Biochemist: The target is a YCII-related domain-containing protein from Mucor, possibly just one domain of it.

Its sequence is: MTDKHHFMVVLHDYTDSGALDRRLSVRDKHLQGALKAESEGNLLVGGAILDNHESSKMKGSVLLLAAKSIEEIDDMIIQDPYYKAKVWEKWEVYPIKW

The starting binder is a nanobody: EVQLLESGGGLVQAGDSLRLSCAASGRSFSTYPLGWFRQAPGKEREFVAAISGNGDSTYYADSVKGRFTISRDNAKNTVYLQMNSLKPEDTAIYYCAAIRRGVDLETITASKVRYWGQGTQVTVSS

Here is the predicted structure of the unmutated complex.
Amino acid sequence: MTDKHHFMVVLHDYTDSGALDRRLSVRDKHLQGALKAESEGNLLVGGAILDNHESSKMKGSVLLLAAKSIEEIDDMIIQDPYYKAKVWEKWEVYPIKW
Amino acid sequence: EVQLLESGGGLVQAGDSLRLSCAASGRSFSTYPLGWFRQAPGKEREFVAAISGNGDSTYYADSVKGRFTISRDNAKNTVYLQMNSLKPEDTAIYYCAAIRRGVDLETITASKVRYWGQGTQVTVSS
């Protein structure tokens, strides 16, 4: 039995001109990891943060996660293809009630 | 867990150089941004320098820019602070720090530190 809590994570992409291309280049690998995390009960909801709804340029991610601690969330993020490919630069973690 | 042990402190004269080392232990050492803080008597710990986990980005307090250089060697699990042109105002206990992953490194404060070293004394006499 695991004592997992729910967290909202807001991730911000790098802002250099190449960041979106790097995101697109590893998106399939990222989504494979997301499907695995969902099947394990660790990812509840995931989505992209956009600059706006007209251009719909992705600039970040929002995740609803189940984890034991913020340290565990940081560990999950640094293993993600988006971190490894320098897509995600920084993030905020909010404990939430779901 | 990350444990941090500083070395290289001592008594030097103004104008001298000194190199601090911080040995880290822990499996995820290379994923943490690492840095140095210092605390002079009667003052709060203040940020000195930081380096990103992969070493690509460095950050310095204005008071040390151009004089201090931070570097890291992830193969040796070590972060260094090269301190040149030392001044009496640099006298302090210097703390190695592992900064929480994912925080904004443009605005580094002690509240963002996940793990602290025990500190090493640097004394600069005139």

Where does it sit?

Structural biologist: On a patch of helices, strands and loops, with acidic Glu71, Asp74 and Asp75, basic Lys86 and Lys90, and nonpolar surface from Ile78, Tyr83 and Trp91. All structures and binding outcomes here are computed, not measured. Numbering runs sequentially along each chain, without an antibody scheme. The reference is the best design so far, initially this nanobody.

Biochemist: If the reference acquires tyrosine 32 to asparagine, aspartate 56 to tyrosine, arginine 101 to serine and glycine 102 to methionine, which way does binding move?

Structural biologist: Sharply downward, the prediction says. These changes span the three binding loops, CDR1 to CDR3. Originally, Tyr32 hydrogen-bonds to target Glu71, Asp56 pairs with target Lys86, Arg101 forms salt bridges with target Glu71 and Asp75, and Gly102 bonds to the backbone of target Trp91. The variant has no reliable placement, and no single change can be blamed.

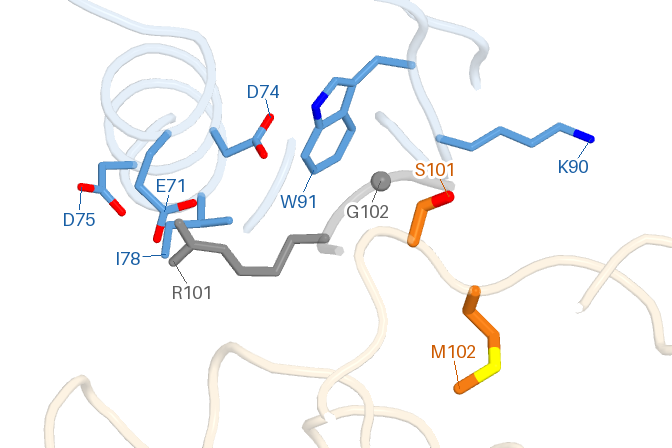
Arginine 101 to serine and glycine 102 to methionine, overlaid on the reference pose, with old side chains gray, new ones orange and target residues, including Glu71, Asp75 and Trp91, blue. Dashes in these pictures mark polar contacts in a single prediction; a bond that most other predictions lack is treated as absent in the text.

Biochemist: Is binding preserved, improved or reduced following arginine 100 to valine?

Structural biologist: Predicted binding is greatly reduced. Arg100, in CDR3, forms a salt bridge with target Asp74. Short, uncharged valine cannot, which probably explains why the binder finds no convincing position.

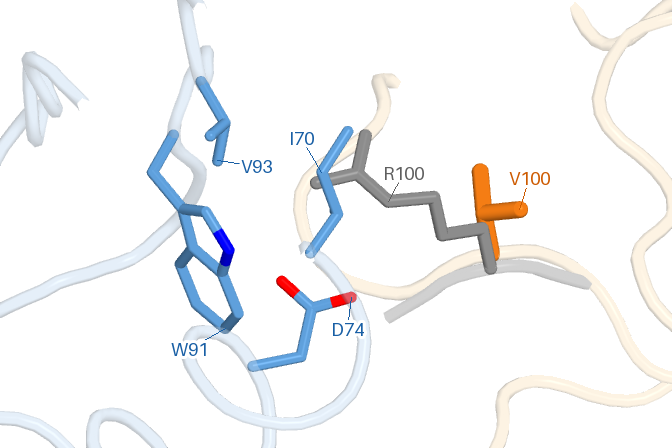
Arginine 100 to valine, overlaid on the reference pose near target Ile70 and Asp74.

Biochemist: Consider glycine 102 to alanine. Does it raise, lower or preserve binding?

Structural biologist: It lowers predicted binding severely. This CDR3 glycine makes a backbone-to-backbone hydrogen bond with target Trp91, and one added methyl leaves the docking uncertain. The close approach may require glycine's small size or unusual backbone angles.

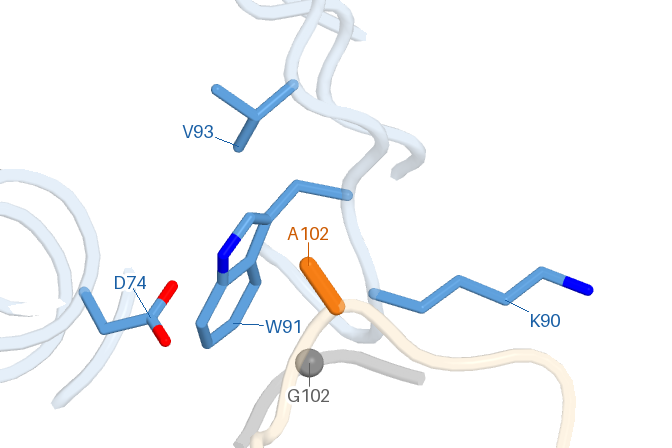
Glycine 102 to alanine, near target Asp74, Lys90 and Trp91.

Biochemist: Suppose we take threonine 31 to valine, arginine 100 to threonine, aspartate 104 to tyrosine and arginine 114 to histidine. Where does binding go?

Structural biologist: Far downward, in the model. Thr31 in CDR1 rests against target Ile78, while the other three, in CDR3, form salt bridges with target Asp74, Lys90 and Glu71, respectively. No dependable complex emerges. Losing Arg100 might suffice, given the earlier valine result there.

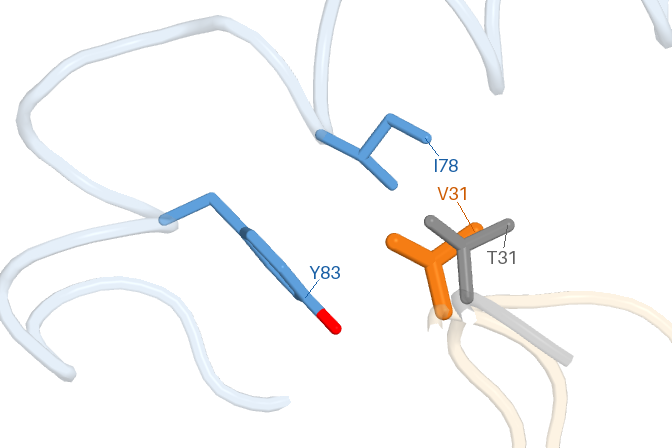
Threonine 31 to valine, overlaid on the reference pose near target Ile78 and Tyr83.

Biochemist: After asparagine 54 to phenylalanine, is binding preserved, improved or reduced?

Structural biologist: Improved, by prediction, so this design becomes the reference. Asn54 in CDR2 only grazes target Lys86, whereas phenylalanine lies against both Tyr83 and Lys86. Covering their ring and hydrocarbon stem apparently outweighs losing the bonds from binder Tyr32 and Arg101 to target Glu71.

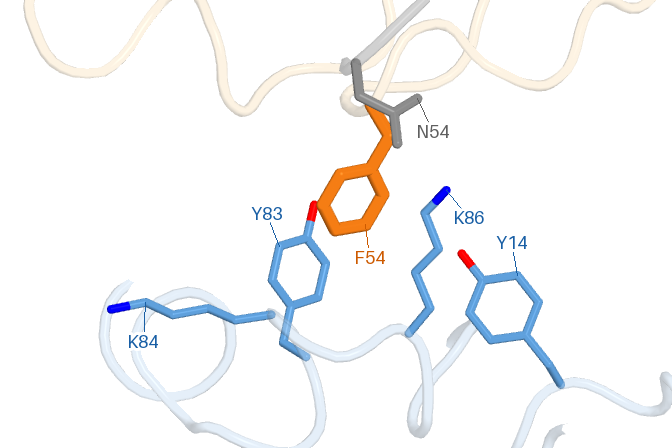
Asparagine 54 to phenylalanine, near target Tyr83 and Lys86.

Biochemist: Take glycine 55 to isoleucine. Does it raise, lower or preserve binding?

Structural biologist: It lowers modelled binding greatly. Gly55 in CDR2 has no lasting target contact, and the variant cannot be placed confidently, so contacts don't explain this. A branched side chain beside Phe54 may crowd the loop.

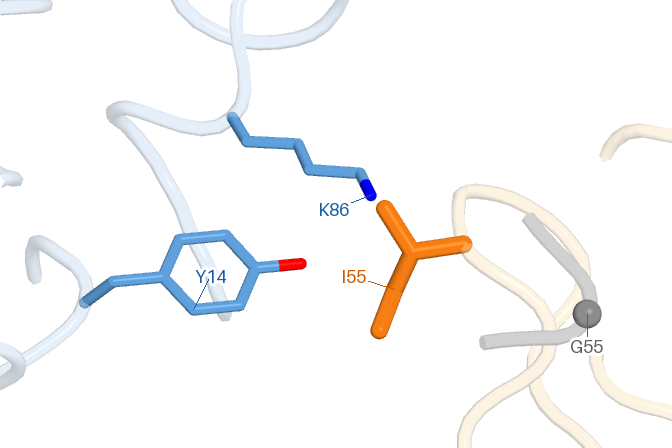
Glycine 55 to isoleucine, overlaid on the reference pose near target Tyr14 and Lys86.

Biochemist: With threonine 31 to aspartate and glycine 53 to alanine, which way would binding move?

Structural biologist: Upward, as computed, and both carry forward. Aspartate keeps threonine's packing against target Ile78, and Ala53 in CDR2 newly brushes target Tyr83. Binder Arg101 gains a hydrogen bond to the backbone of target Glu71 and packing against Asp74. The loops may settle better, though neither change earns separate credit.

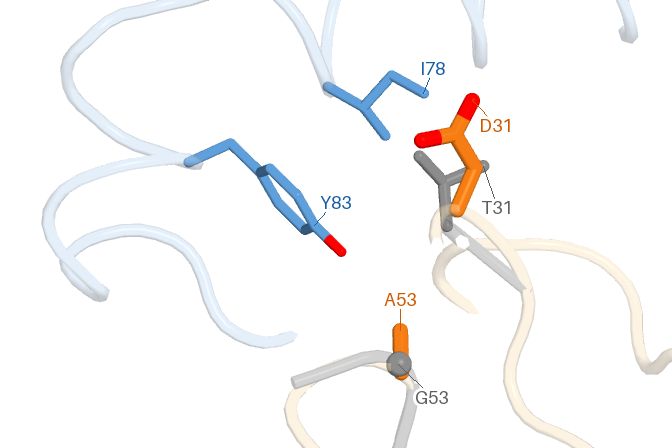
Threonine 31 to aspartate and glycine 53 to alanine, near target Ile78 and Tyr83.

Biochemist: Is binding preserved, improved or reduced following serine 28 to threonine with glycine 55 to isoleucine?

Structural biologist: Heavily reduced, in the prediction. Neither Ser28 in CDR1 nor Gly55 holds the target steadily, and the variant's placement is unresolved. This echoes the earlier isoleucine beside Phe54, with no rescue from threonine.

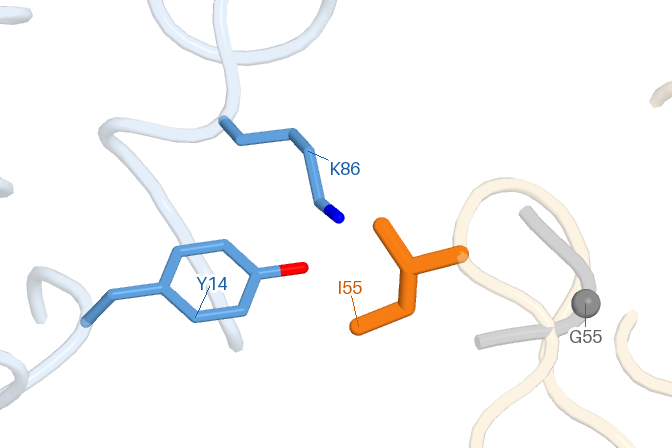
Glycine 55 to isoleucine, superimposed on the reference pose beside target Tyr14 and Lys86.

Biochemist: Consider aspartate 31 to alanine with tyrosine 115 to arginine. What happens to binding?

Structural biologist: It is predicted to fall steeply. Packing against target Ile78 dwindles to Ala31 skimming Ile78 and Tyr83, while CDR3 position 115 loses its faint touch on target Glu71. Thinner packing may contribute, but the changes aren't separated.

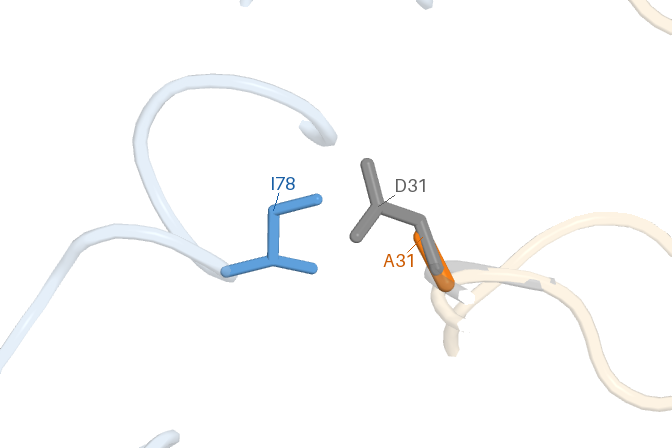
Aspartate 31 to alanine, near target Ile78.

Biochemist: If the reference acquires phenylalanine 54 to glutamine, where does binding move?

Structural biologist: Downward, the model suggests. Glutamine hydrogen-bonds to target Lys86 but gives up the ring's packing against Tyr83 and Lys86. Binder Arg100 gains contact with target Ile70, while Arg101 loses target Trp91. Here, a hydrogen bond seems poor payment for nonpolar contact.

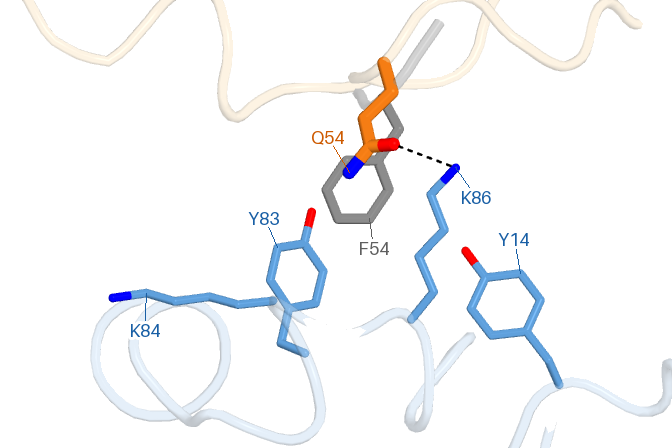
Phenylalanine 54 to glutamine, near target Tyr83 and Lys86.

Biochemist: Is binding preserved, improved or reduced following aspartate 31 to methionine and arginine 114 to glutamate?

Structural biologist: Drastically reduced, as computed. In the reference, Asp31 leans on target Ile78 and Arg114 pairs with target Glu71, but this design has no trustworthy placement. Glutamate would set one negative charge against another, a plausible cause, although the longer methionine may also fit poorly.

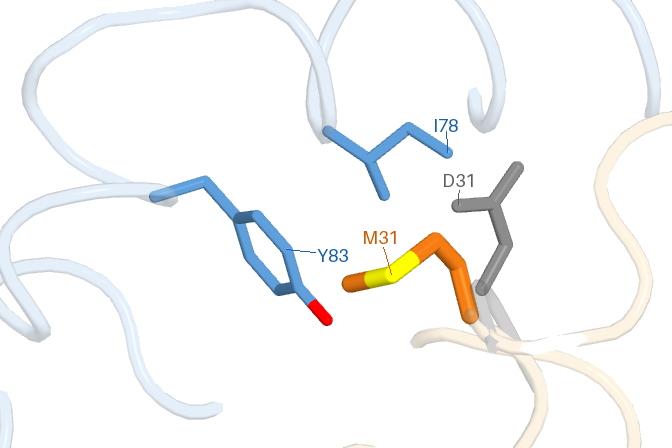
Aspartate 31 to methionine, overlaid on the reference pose near target Ile78 and Tyr83.

Biochemist: Consider aspartate 31 to threonine, leucine 34 to methionine, phenylalanine 54 to glutamine and threonine 107 to leucine. Do they raise, lower or preserve binding?

Structural biologist: They lower modelled binding a great deal. Gln54 again trades packing for a hydrogen bond to target Lys86, Thr31 still meets target Ile78, and positions 34 in CDR1 and 107 in CDR3 remain without steady contacts. Binder Arg101 loses its hold on target Trp91 and the Glu71 backbone, which may deepen the loss.

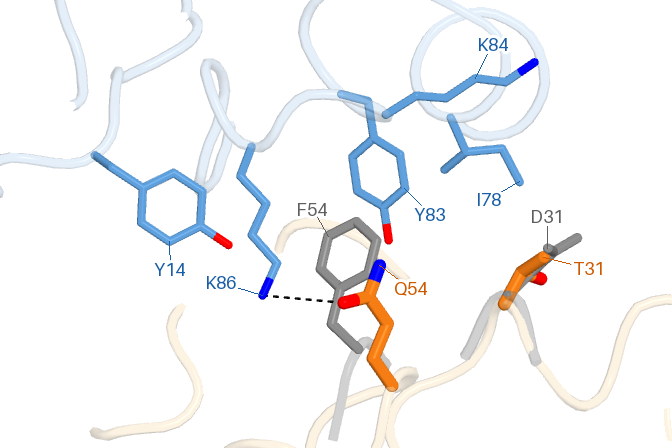
Phenylalanine 54 to glutamine and aspartate 31 to threonine, near target Ile78, Tyr83 and Lys86.

Biochemist: Suppose the reference acquires aspartate 31 to asparagine, aspartate 104 to asparagine, lysine 112 to aspartate and arginine 114 to histidine. Which way does binding move?

Structural biologist: Steeply downward, by prediction. Asn31 still rests on target Ile78 and Asn104 on target Lys90, but the salt bridge to that lysine goes. His114 only brushes target Glu71, removing another, and binder Arg101 loses its bond to that residue's backbone. Position 112 in CDR3 has no lasting contact either way. Lost charge pairing is a likely contributor, though no change is isolated.

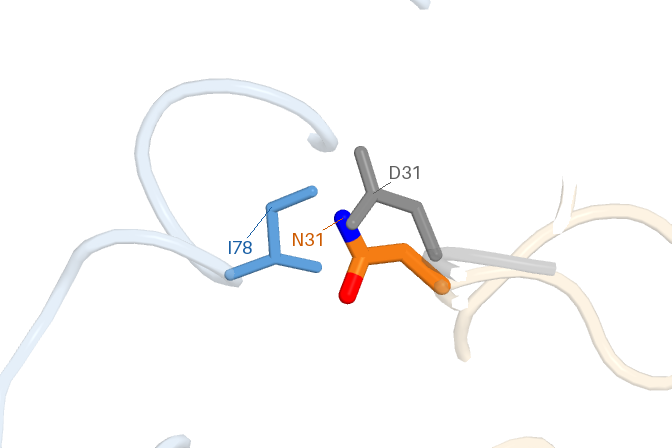
Aspartate 31 to asparagine, near target Ile78.

Biochemist: Is binding preserved, improved or reduced following arginine 27 to lysine, phenylalanine 29 to leucine, phenylalanine 54 to glutamine and glycine 55 to isoleucine?

Structural biologist: Improved, in the model, and all four enter the reference. In CDR1, Lys27 gains a salt bridge to target Glu71, while position 29 still has no steady contact. Gln54 now keeps the packing against target Tyr83 and Lys86, adding hydrogen bonds to Tyr14 and the Tyr83 backbone. Ile55 newly lies against target Tyr14 and Lys86. In exchange, binder Asp56 loses its bridge to target Lys86, and Arg101 its bond to the target Glu71 backbone.

Gln54 and Ile55 each lower predicted binding alone. Perhaps glutamine leaves room for isoleucine, which in turn positions it, but the CDR1 changes could also matter.

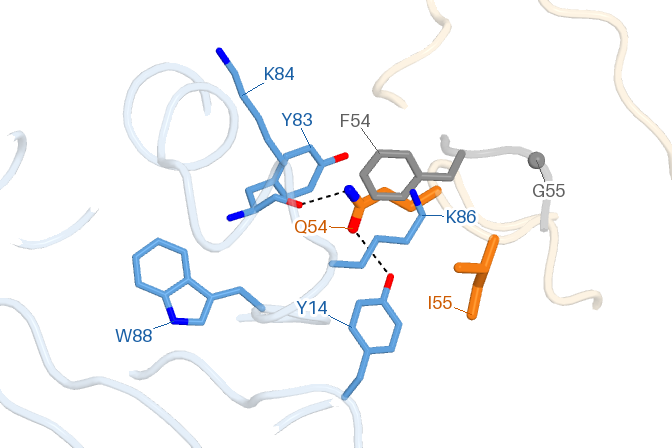
Phenylalanine 54 to glutamine and glycine 55 to isoleucine, near target Tyr14, Tyr83 and Lys86.

Biochemist: Consider arginine 114 to methionine. Does it raise, lower or preserve binding?

Structural biologist: It roughly preserves predicted binding, and the reference stays as it is. Position 114 loses its salt bridge to target Glu71, binder Tyr32 and Arg101 lose their bonds to that residue, and Arg100 leaves target Ile70. Binder Asp31 gains a hydrogen bond to target Tyr83. The contacts don't readily explain the tolerance, though binder Lys27 may make this bridge dispensable.

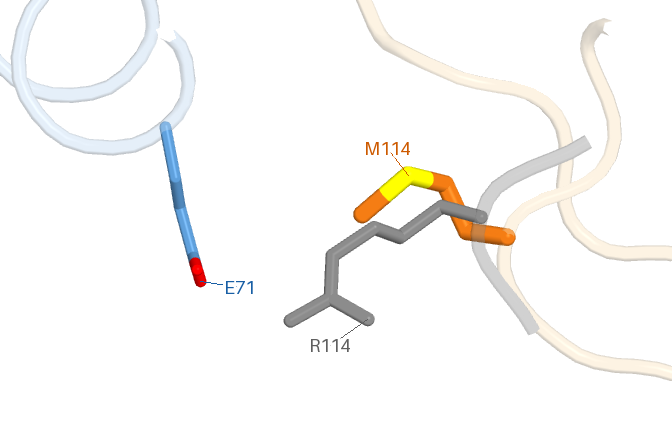
Arginine 114 to methionine, near target Glu71.

Biochemist: With isoleucine 99 to alanine and valine 103 to threonine, where would binding move?

Structural biologist: Upward, the prediction says, and both are kept. Neither CDR3 position alters its own contacts: 99 has no stable ones, and 103 still just grazes target Lys90. However, binder Asp31 gains packing and a hydrogen bond with target Tyr83, and Arg101 regains the target Glu71 backbone. The effect is presumably indirect, through loop shape.

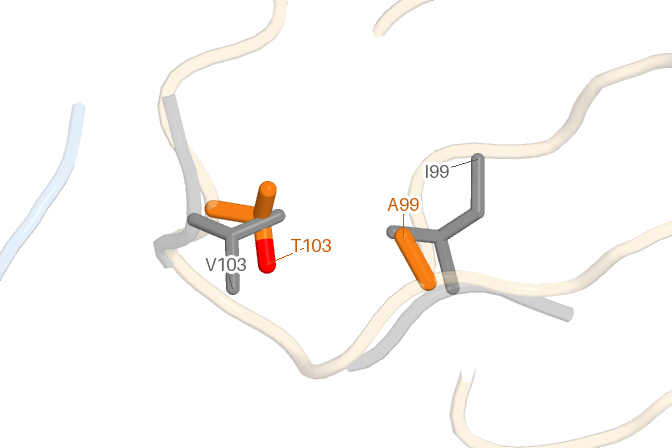
Valine 103 to threonine and isoleucine 99 to alanine, with no target residue close enough to be drawn.

Biochemist: Which design is best overall?

Structural biologist: That last one, with a confidently modelled interface and far better predicted binding than the start. Its sequence is: EVQLLESGGGLVQAGDSLRLSCAASGKSLSDYPLGWFRQAPGKEREFVAAISAQIDSTYYADSVKGRFTISRDNAKNTVYLQMNSLKPEDTAIYYCAAARRGTDLETITASKVRYWGQGTQVTVSS

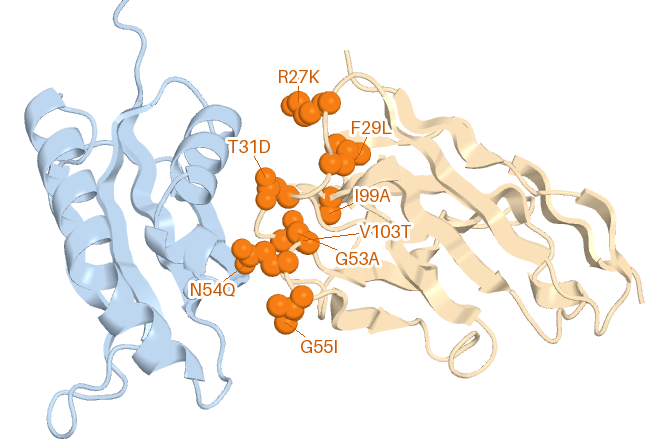
The whole final complex, with the target pale blue, the binder pale orange and side chains that differ from the start as orange spheres.

Biochemist: What does this target want from a binder?

Structural biologist: The predictions favor positive side chains facing target Glu71, Asp74 and Asp75, supplied by binder Arg100 and Arg101, with Lys27 and the more replaceable Arg114 alongside. They favor glycine at 102 against the target Trp91 backbone, and an acid at 104 opposite target Lys90. Around target Ile78, Tyr83, Lys86 and Tyr14, they favor close packing with hydrogen bonds, from binder Asp31 and from Gln54 together with Ile55.

They argue against removing Arg100, enlarging Gly102, stripping several salt bridges at once, or placing Ile55 beside Phe54. Neighboring changes are best judged together, since two that fare poorly alone can belong to a design with better predicted binding.